# A nanobody against a Trametes protease domain

The starting design was a 115-residue nanobody set against a ubiquitin-like protease family domain-containing protein from the fungus Trametes. All three CDRs and part of the framework lay against the target. The structures and binding effects described here are presumably sensible estimates from structure prediction, and none was measured.

Target: MALRATIQPVKLDSDSLYIYTLPRLSNTFHWALVHIDGNGVATRHHWAATTLDPQGPEAYVEQALPHGPLSQVEKDHILAYFKISEYSPIDVTTLRRICASVFPKSYPTAQANRRADITGRAWVTHILEQLIGLERAQEIEELVKKHSTTCSNTFATDFLFQRPYEMQVYTL

Starting nanobody: QVQLVESGGGLVQAGGSLRLSCAASGFGGFNIIIYWYRQAPGKEREWVAAIQEEDDRTEYADSVKGRFTISRDNAKNTVYLQMNSLKPEDTAVYYCYVEFLGEYWGQGTQVTVSA

In silico complex, binder last:
């Protein structure tokens, strides 16, 4: 069977902010933000490992997406994108400043960060708190976790049976 | 079907070299990181080196930097660990490891470095 990792989803909108998730062990996920400006220019922003050392530190990491916000979906096994419907567009410079303010530093290891509740999920939620308020950010966090769990189970089943996974797009 | 199979271990004198192989299949071309770990008798398993499929970026534990080189042959789905200037403290079972929807460990290959 020819591997087709995903079906092309509905195009992502300009002047929008999305969360995406991809699977991790222990029913957890890696969380990232994708900012798309009015001209369709996309950047990814996340709290992530800065080295391949599995005991290494983490930081806020930004990456340009010159080939569009969906260019890494199949290679990175992204489960879903979540559009934040109450988002009032900000420029990427403003988003960078907010992202940099969330966690001032990492502990020496990702494990120590996890014990201190310094996680990619918490990082995203704190940013959303600043953008759309505490109550809505917490609601979005729970919805992303719920849908990502369902998507991850489907992804695992599709992988087991060697069939393409259909990446999902939600509006929250 | 995911498979990780190590080979290339053996007995070598200190200062010698060995090349380990890890045949890694069943990951469907996804961007994965392939790790080498080792476990010496009576010690915990420790990370040695990593290579990322997407860009062949590599990283090494301090104890092996400059002596070990990890590389990949994508056409053969094989990752290599070239071990030079071997020391008796490098004696261990060497494992390849992938985290992808689960933890996948090879069965390991023994490396013994004699004085």
């Amino acid at each position: 069977m020819a591997l087709r990792a995903t079906i092309q989803p509905v195009k992502l909108d300009s002047d929008s902010l999305y969360i995406y998730t991809l699977p991790r062990l222990s029913n957890t996920f890696h969380w990232a933000l994708v900012h798309i400006d009015g001209n369709g220019v996309a950047t990814r922003h996340h709290w992530a490992a800065t080295t391949l050392d599995p005991q290494g530190p983490e930081a806020y990491v930004e990456q340009a997406l010159p080939h569009g916000p969906l260019s890494q979906v199949e290679k990175d096994h992204i489960l879903a994108y979540f559009k934040i419907s109450e988002y009032s567009p900000i420029d990427v410079t403003t988003l960078r400043r907010i992202c940099a303010s969330v966690f001032p530093k990492s502990y020496p290891t990702a494990q120590a960060n996890r014990r201190a509740d310094i996680t990619g999920r918490a990082w995203v939620t704190h940013i959303l708190e600043q953008l759309i308020g505490l109550e809505r950010a917490q609601e979005i966090e729970e919805l992303v976790k719920k849908h990502s769990t369902t998507c991850s189970n489907t992804f695992a089943t599709d992988f087991l049976f060697q069939r393409p996974y259909e990446m999902q797009v939600y509006t929250l | 079907q995911v498979q990780l199979v190590e080979s290339g271990g053996g007995l070598v004198q200190a200062g010698g070299s060995l090349r380990l192989s890890c045949a890694a299949s069943g990951f469907g071309g996804f961007n994965i990181i392939i790790y080498w770990y080792r476990q010496a008798p009576g010690k915990e398993r420790e990370w040695v080196a990593a290579i990322q499929e997407e860009d062949d970026r590599t990283e090494y534990a301090d104890s092996v930097k400059g002596r070990f080189t990890i590389s990949r042959d994508n056409a053969k789905n094989t990752v290599y660990l070239q071990m030079n200037s071997l020391k008796p403290e490098d004696t261990a079972v060497y494992y390849c490891y992938v985290e992808f929807l689960g933890e996948y460990w090879g069965q390991g290959t023994q490396v013994t470095v004699s004085a």

Numbering runs sequentially along each chain, without an antibody scheme. The binder's Ile33, Tyr35, Trp47 and several CDR2 residues cradled a target loop containing Leu52 and Pro54. Its Phe30, Phe100 and Leu101 covered a patch formed by the target's His77, Phe155 and Phe159, while CDR1 hydrogen-bonded to the target's Lys75. Each mutant was compared with the reference, the best design up to that point.

## Around the target's Leu52 and Pro54

The mutant carrying F27L and E59I came out far behind the starting design in the prediction. The binder's Phe27 had only grazed the target's Phe159, while Glu59 had rested against the target's Thr51 and Leu52. The mutant could not be placed reliably, leaving no new contacts to interpret.

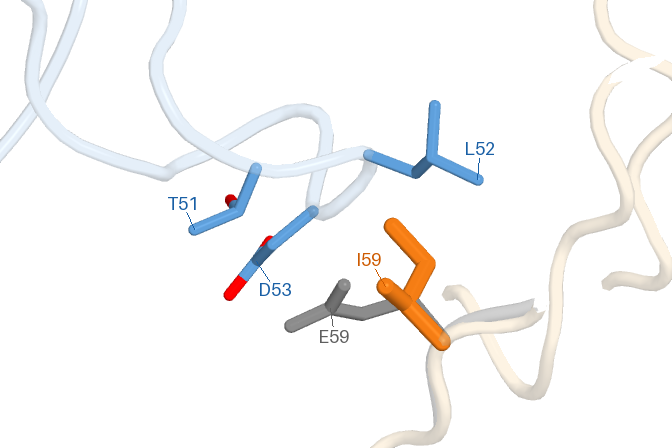
E59I laid onto the earlier pose, with the old side chain gray, the new one orange and the target's Thr51, Leu52 and Asp53 blue. Each close-up shows one of several predicted models, with close polar atoms joined by dashes; the text counts only contacts that most of the models share.

Y35E with R57M was also strongly disfavored by the calculation. The binder's Tyr35 had lain against the target's Pro54, and Arg57 against its Leu52. No dependable pose emerged. Aromatic rings stack well on proline, so a charged glutamate may have been a poor replacement.

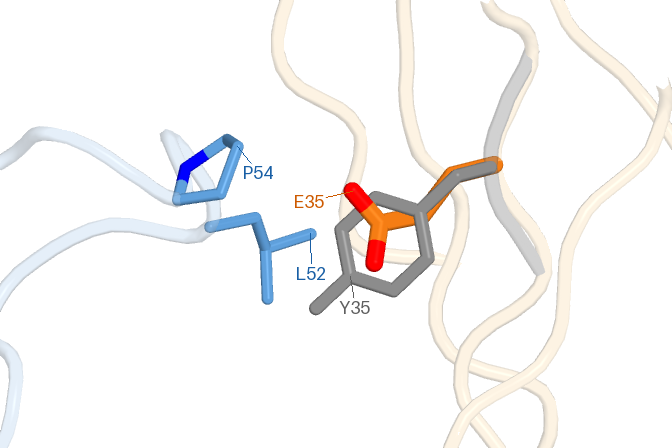
Y35E laid onto the earlier pose, near the target's Leu52 and Pro54.

Pairing R57Y with E99W left the prediction far behind the reference, with the binding position unresolved. The binder's Arg57 and Glu99 had touched the target's Leu52 and Leu25, respectively. Large rings might not have fitted where flexible chains had.

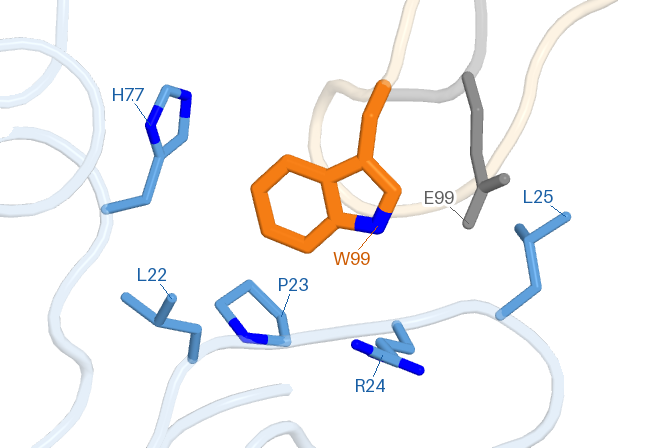
E99W with the target's Leu22, Pro23, Arg24, Leu25 and His77.

## CDR1, CDR2 and the target's Lys75 region

F30Y and N31D together were favored by the calculation, and this mutant became the reference. The binder's Phe30 had touched the target's Glu74, His77, Phe155 and Phe159, whereas Tyr30 met Arg4, Asp76, His77 and Phe155. A hydroxyl plausibly suited this partly polar edge.

The binder's Asp31 kept Asn31's backbone hydrogen bond to the target's Lys75. It brought a negative charge near the target's Asp76, while a similar unfavorable pairing between that residue and the binder's Glu54 disappeared. Neither substitution could be credited alone.

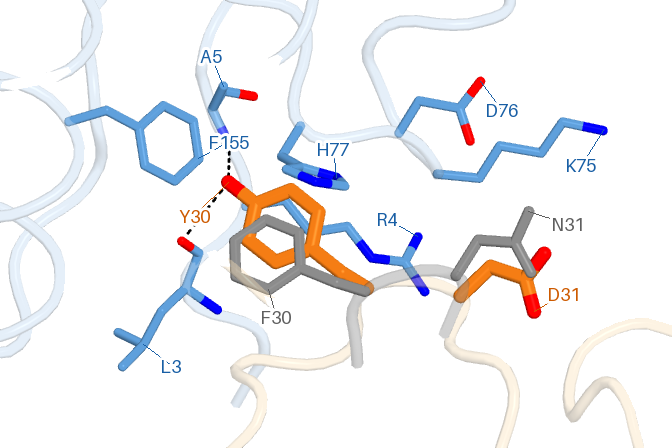
F30Y and N31D among the target's Arg4, Lys75, Asp76, His77 and Phe155.

The calculation heavily disfavored Y35L combined with E59R and found no convincing placement. Leucine removed the binder's ring beside the target's Pro54, and arginine reversed the charge beside its Thr51 and Leu52. Either could have unsettled the hold on this loop.

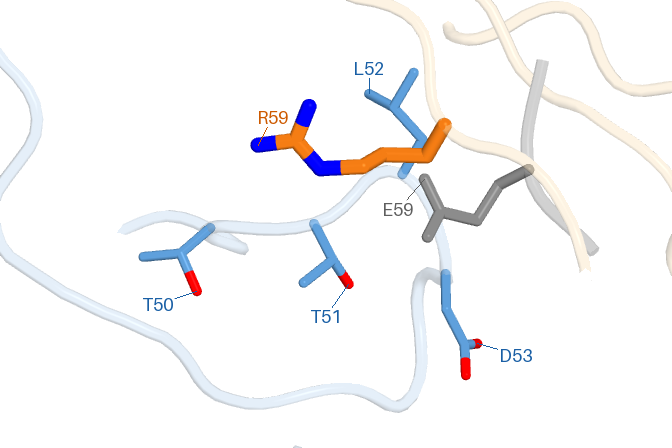
E59R beside the target's Thr50, Thr51, Leu52 and Asp53.

A mutant with F27G and A50M came out well behind in the prediction, its pose uncertain. The binder's small Ala50 had sat directly against the target's Leu52, where methionine may have lacked room. Glycine, replacing a ring that scarcely reached the target's Phe159, could also have loosened CDR1.

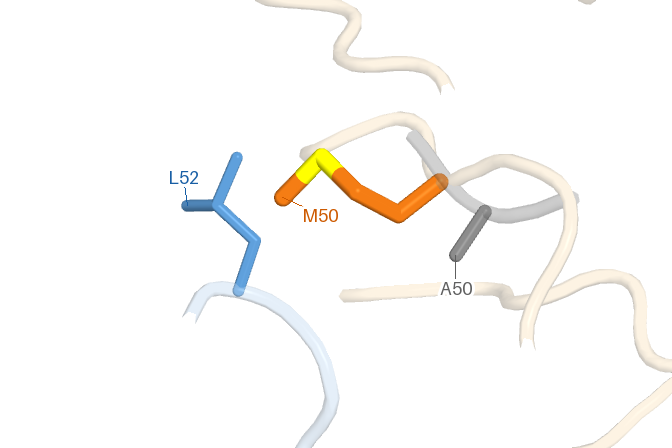
A50M next to the target's Leu52.

F27W plus E54W was strongly disfavored by the calculation. In the reference, the binder's Glu54 formed a salt bridge with the target's Lys75, and Phe27 brushed Phe159. Tryptophan removed that charge and added bulk at both sites, but without a trustworthy pose the cause remained open.

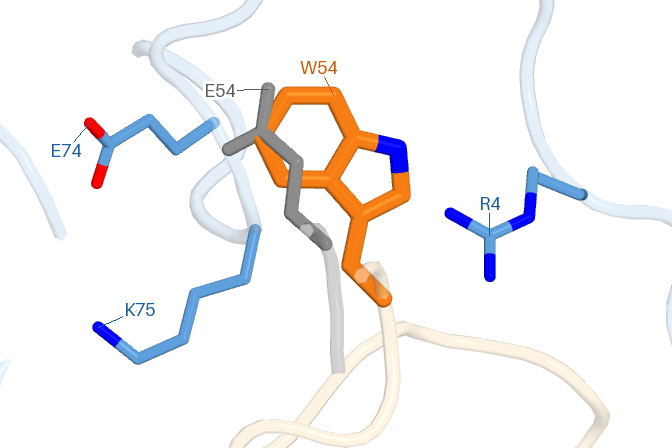
E54W near the target's Arg4, Glu74 and Lys75.

Y30F, a reversion, accompanied T58R in a mutant that fell far behind in the prediction. The binder's restored Phe30 touched the target's Ala5, His77 and Phe159, giving up Tyr30's contacts with Arg4, Asp76 and Phe155. Arg58 made no consistent contact where Thr58 had skimmed the target's Leu52, and the binder's Gln52 also left that leucine. This was consistent with a useful hydroxyl at position 30, though Arg58 could equally have been responsible.

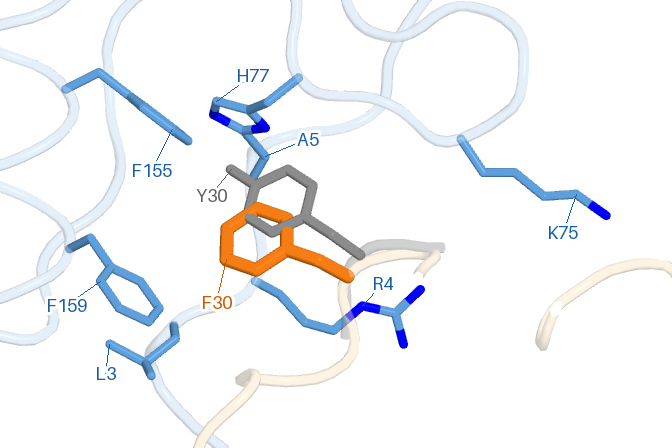
Y30F with the target's Ala5, His77, Phe155 and Phe159.

With E54S and G102Q, the design came out ahead in the prediction and became the new reference. The binder's Ser54 only brushed the target's Lys75, giving up the salt bridge, and Gln102 grazed the target's Leu25 as Gly102 had. These contacts did not explain the gain, but they suggested that the salt bridge was dispensable.

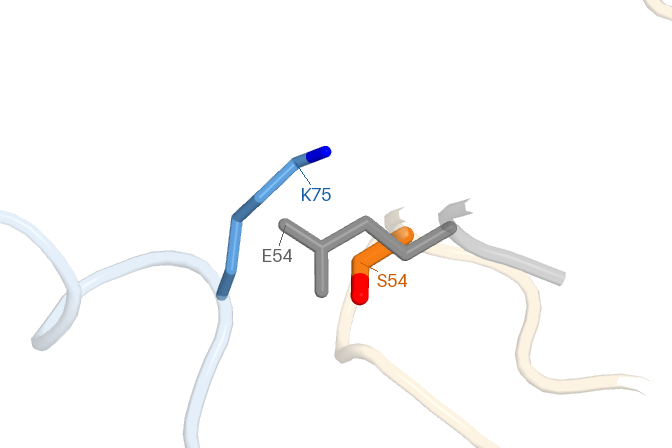
E54S beside the target's Lys75.

Combining Y30D and Y35Q produced a mutant that the calculation disfavored by a wide margin and could not position securely. The binder lost both the ring against the target's Asp76, His77 and Phe155 and the ring against Pro54. Smaller polar groups probably covered these surfaces poorly, and Asp30 risked repulsion from the target's Asp76.

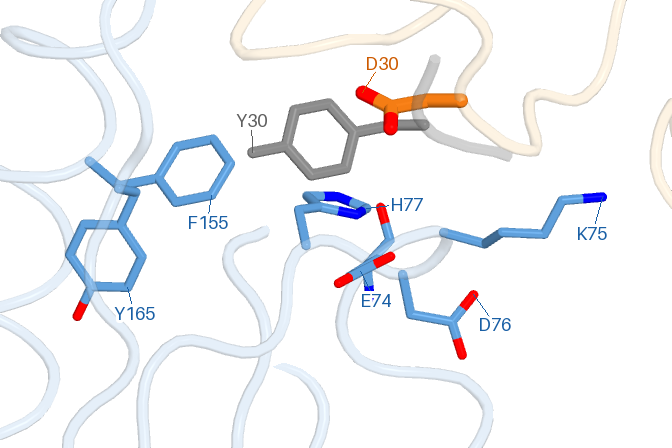
Y30D laid onto the earlier pose, near the target's Asp76, His77 and Phe155.

## The aromatic patch and the Leu52 loop

The prediction put F100I with E103D far behind the reference and offered no settled pose. The binder's Phe100 had spanned the target's His77, Phe155 and Phe159, and Glu103 had leaned on Leu25. Isoleucine kept the hydrophobicity but lacked a flat face for that aromatic cluster, while aspartate shortened the reach toward the leucine.

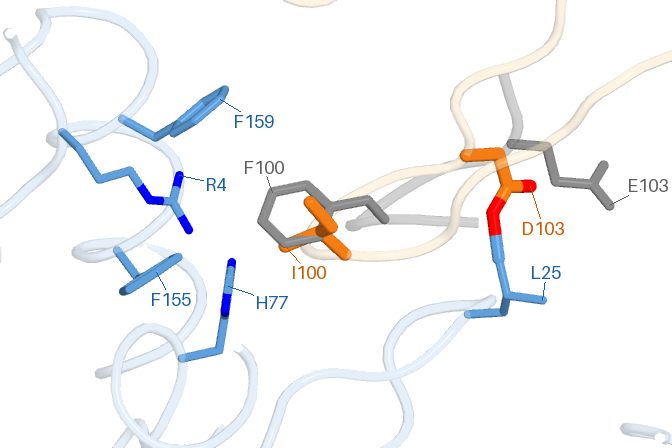
F100I and E103D with the target's Leu25, His77, Phe155 and Phe159.

Y30Q alongside Q52Y was sharply disfavored by the calculation. The binder's Gln30 merely skimmed the target's Asp76, His77 and Phe155, which Tyr30 had covered. Its Tyr52 still met the target's Leu52, but Ile33 lost contact with that leucine and Asp31 lost its backbone bond to Lys75. Polarity without a ring was apparently insufficient at position 30, although the bulkier Tyr52 may also have displaced CDR1.

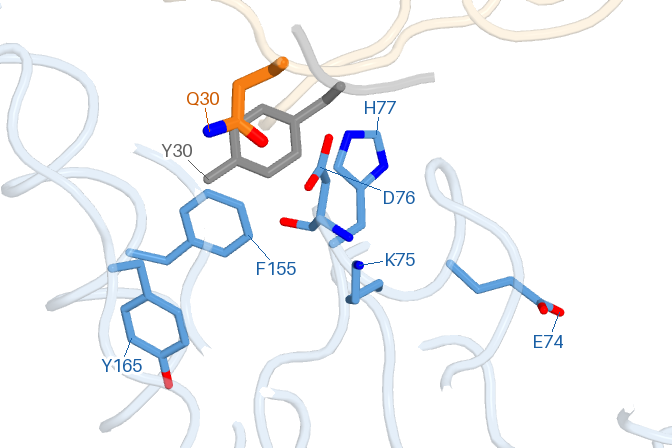
Y30Q near the target's Lys75, Asp76, His77 and Phe155.

The mutant bearing I33V and E59D came out ahead in the prediction and took over as the reference. Both of the binder's shortened side chains kept their contacts: Val33 with the target's Leu52, and Asp59 with Thr51 and Leu52. Asp59 also gained a hydrogen bond to the Leu52 backbone, while the binder's Gln52 lost contact. The shorter acid may have placed its carboxylate better, though its effect was not separated from the valine's.

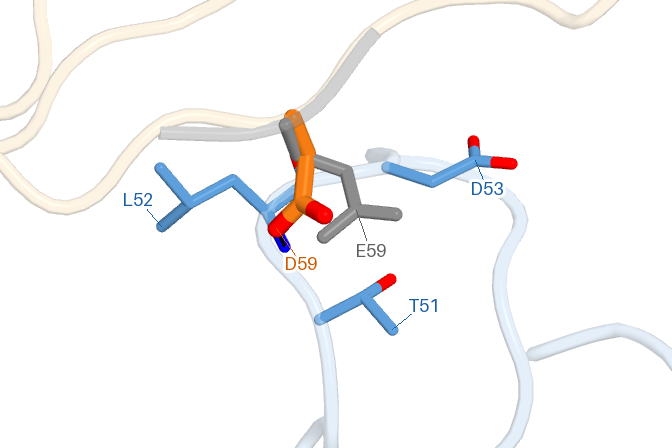
E59D beside the target's Thr51, Leu52 and Asp53.

V33P with E103V was disfavored by the calculation. The binder's Pro33 lacked Val33's steady contact with the target's Leu52, and Val103 hardly reached Leu25, which Glu103 had leaned on. The binder's Gln52 returned to the target's Leu52 and Asp31 moved clear of Asp76, but this apparently did not offset the thinner coverage of both leucines.

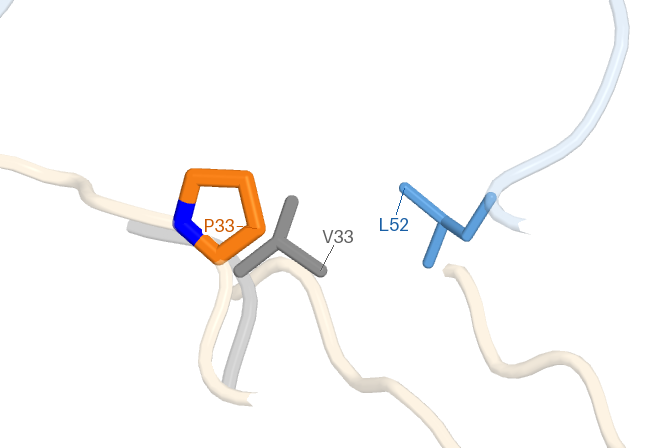
V33P next to the target's Leu52.

Despite their conservative chemistry, Y35W and F100Y came out far behind in the prediction. The binder's Trp35 kept the contact with the target's Pro54 and added a hydrogen bond to the Leu52 backbone, while Tyr100 retained Phe100's partners. Elsewhere, the binder's Tyr30 lost the target's Asp76, and Asp59 lost Thr51. Larger rings may have nudged the interface out of register, but the contacts only partly explained so large a drop.

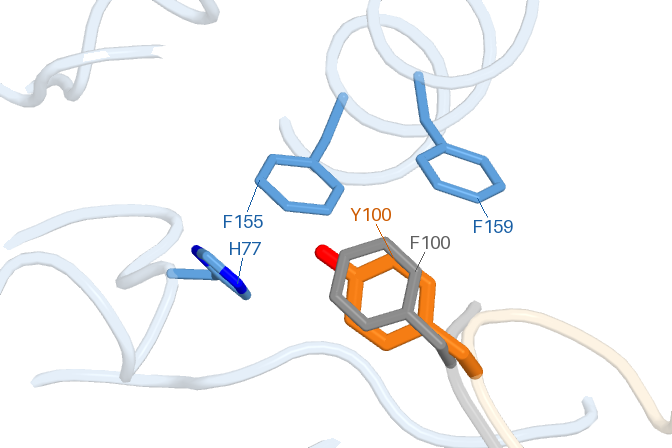
F100Y against the target's His77, Phe155 and Phe159.

D59R together with F100M was heavily disfavored by the calculation, and no reliable pose remained. Arginine removed the binder's carboxylate that had bonded to the target's Leu52 backbone, and methionine removed the ring facing His77, Phe155 and Phe159. Either loss could have mattered.

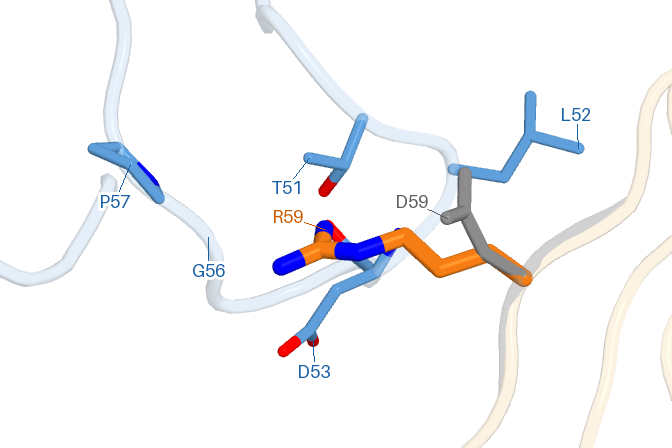
D59R laid onto the earlier pose, near the target's Thr51, Leu52 and Asp53.

## What the target wants from a binder

The best design carried F30Y, N31D, I33V, E54S, E59D and G102Q. It came out far ahead of the start in the prediction, with a confidently modelled interface.

Final nanobody: QVQLVESGGGLVQAGGSLRLSCAASGFGGYDIVIYWYRQAPGKEREWVAAIQESDDRTDYADSVKGRFTISRDNAKNTVYLQMNSLKPEDTAVYYCYVEFLQEYWGQGTQVTVSA

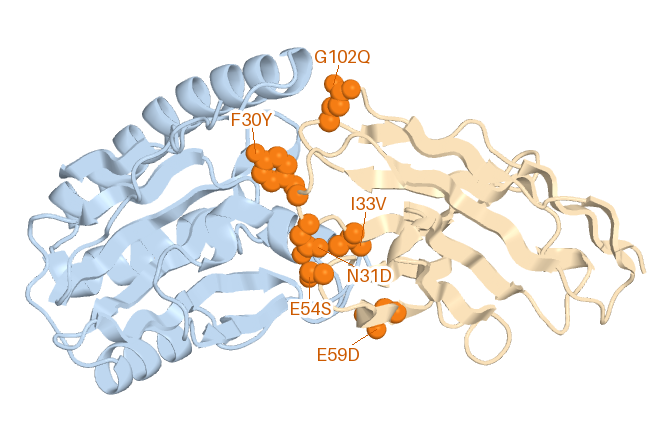
The final complex, with the target pale blue, the binder pale orange and the side chains that differ from the start shown as orange spheres.

Because substitutions came in pairs, the preferences at individual positions remained inferences. At the target's His77, Phe155 and Phe159, the predictions favored flat rings, the binder's Tyr30 and Phe100, supported by Leu101. Beside them, the binder's residue 31 held the target's Lys75 through its backbone, and a small serine sufficed at position 54.

Around the target's Leu52 and Pro54, the predictions favored compact side chains at binder positions 33 and 50, Tyr35 and Trp47 against the proline, Arg57 along the leucine, and a short acid at 59 to hydrogen-bond with the loop's backbone. The binder's Glu99 and Glu103 supplied the reach to the target's Leu25.

The predictions argued for avoiding non-aromatic residues at binder positions 30, 35 and 100, larger rings at 35 and 100, proline at 33, loss of the acid at 59, and extra bulk around the target's Leu52.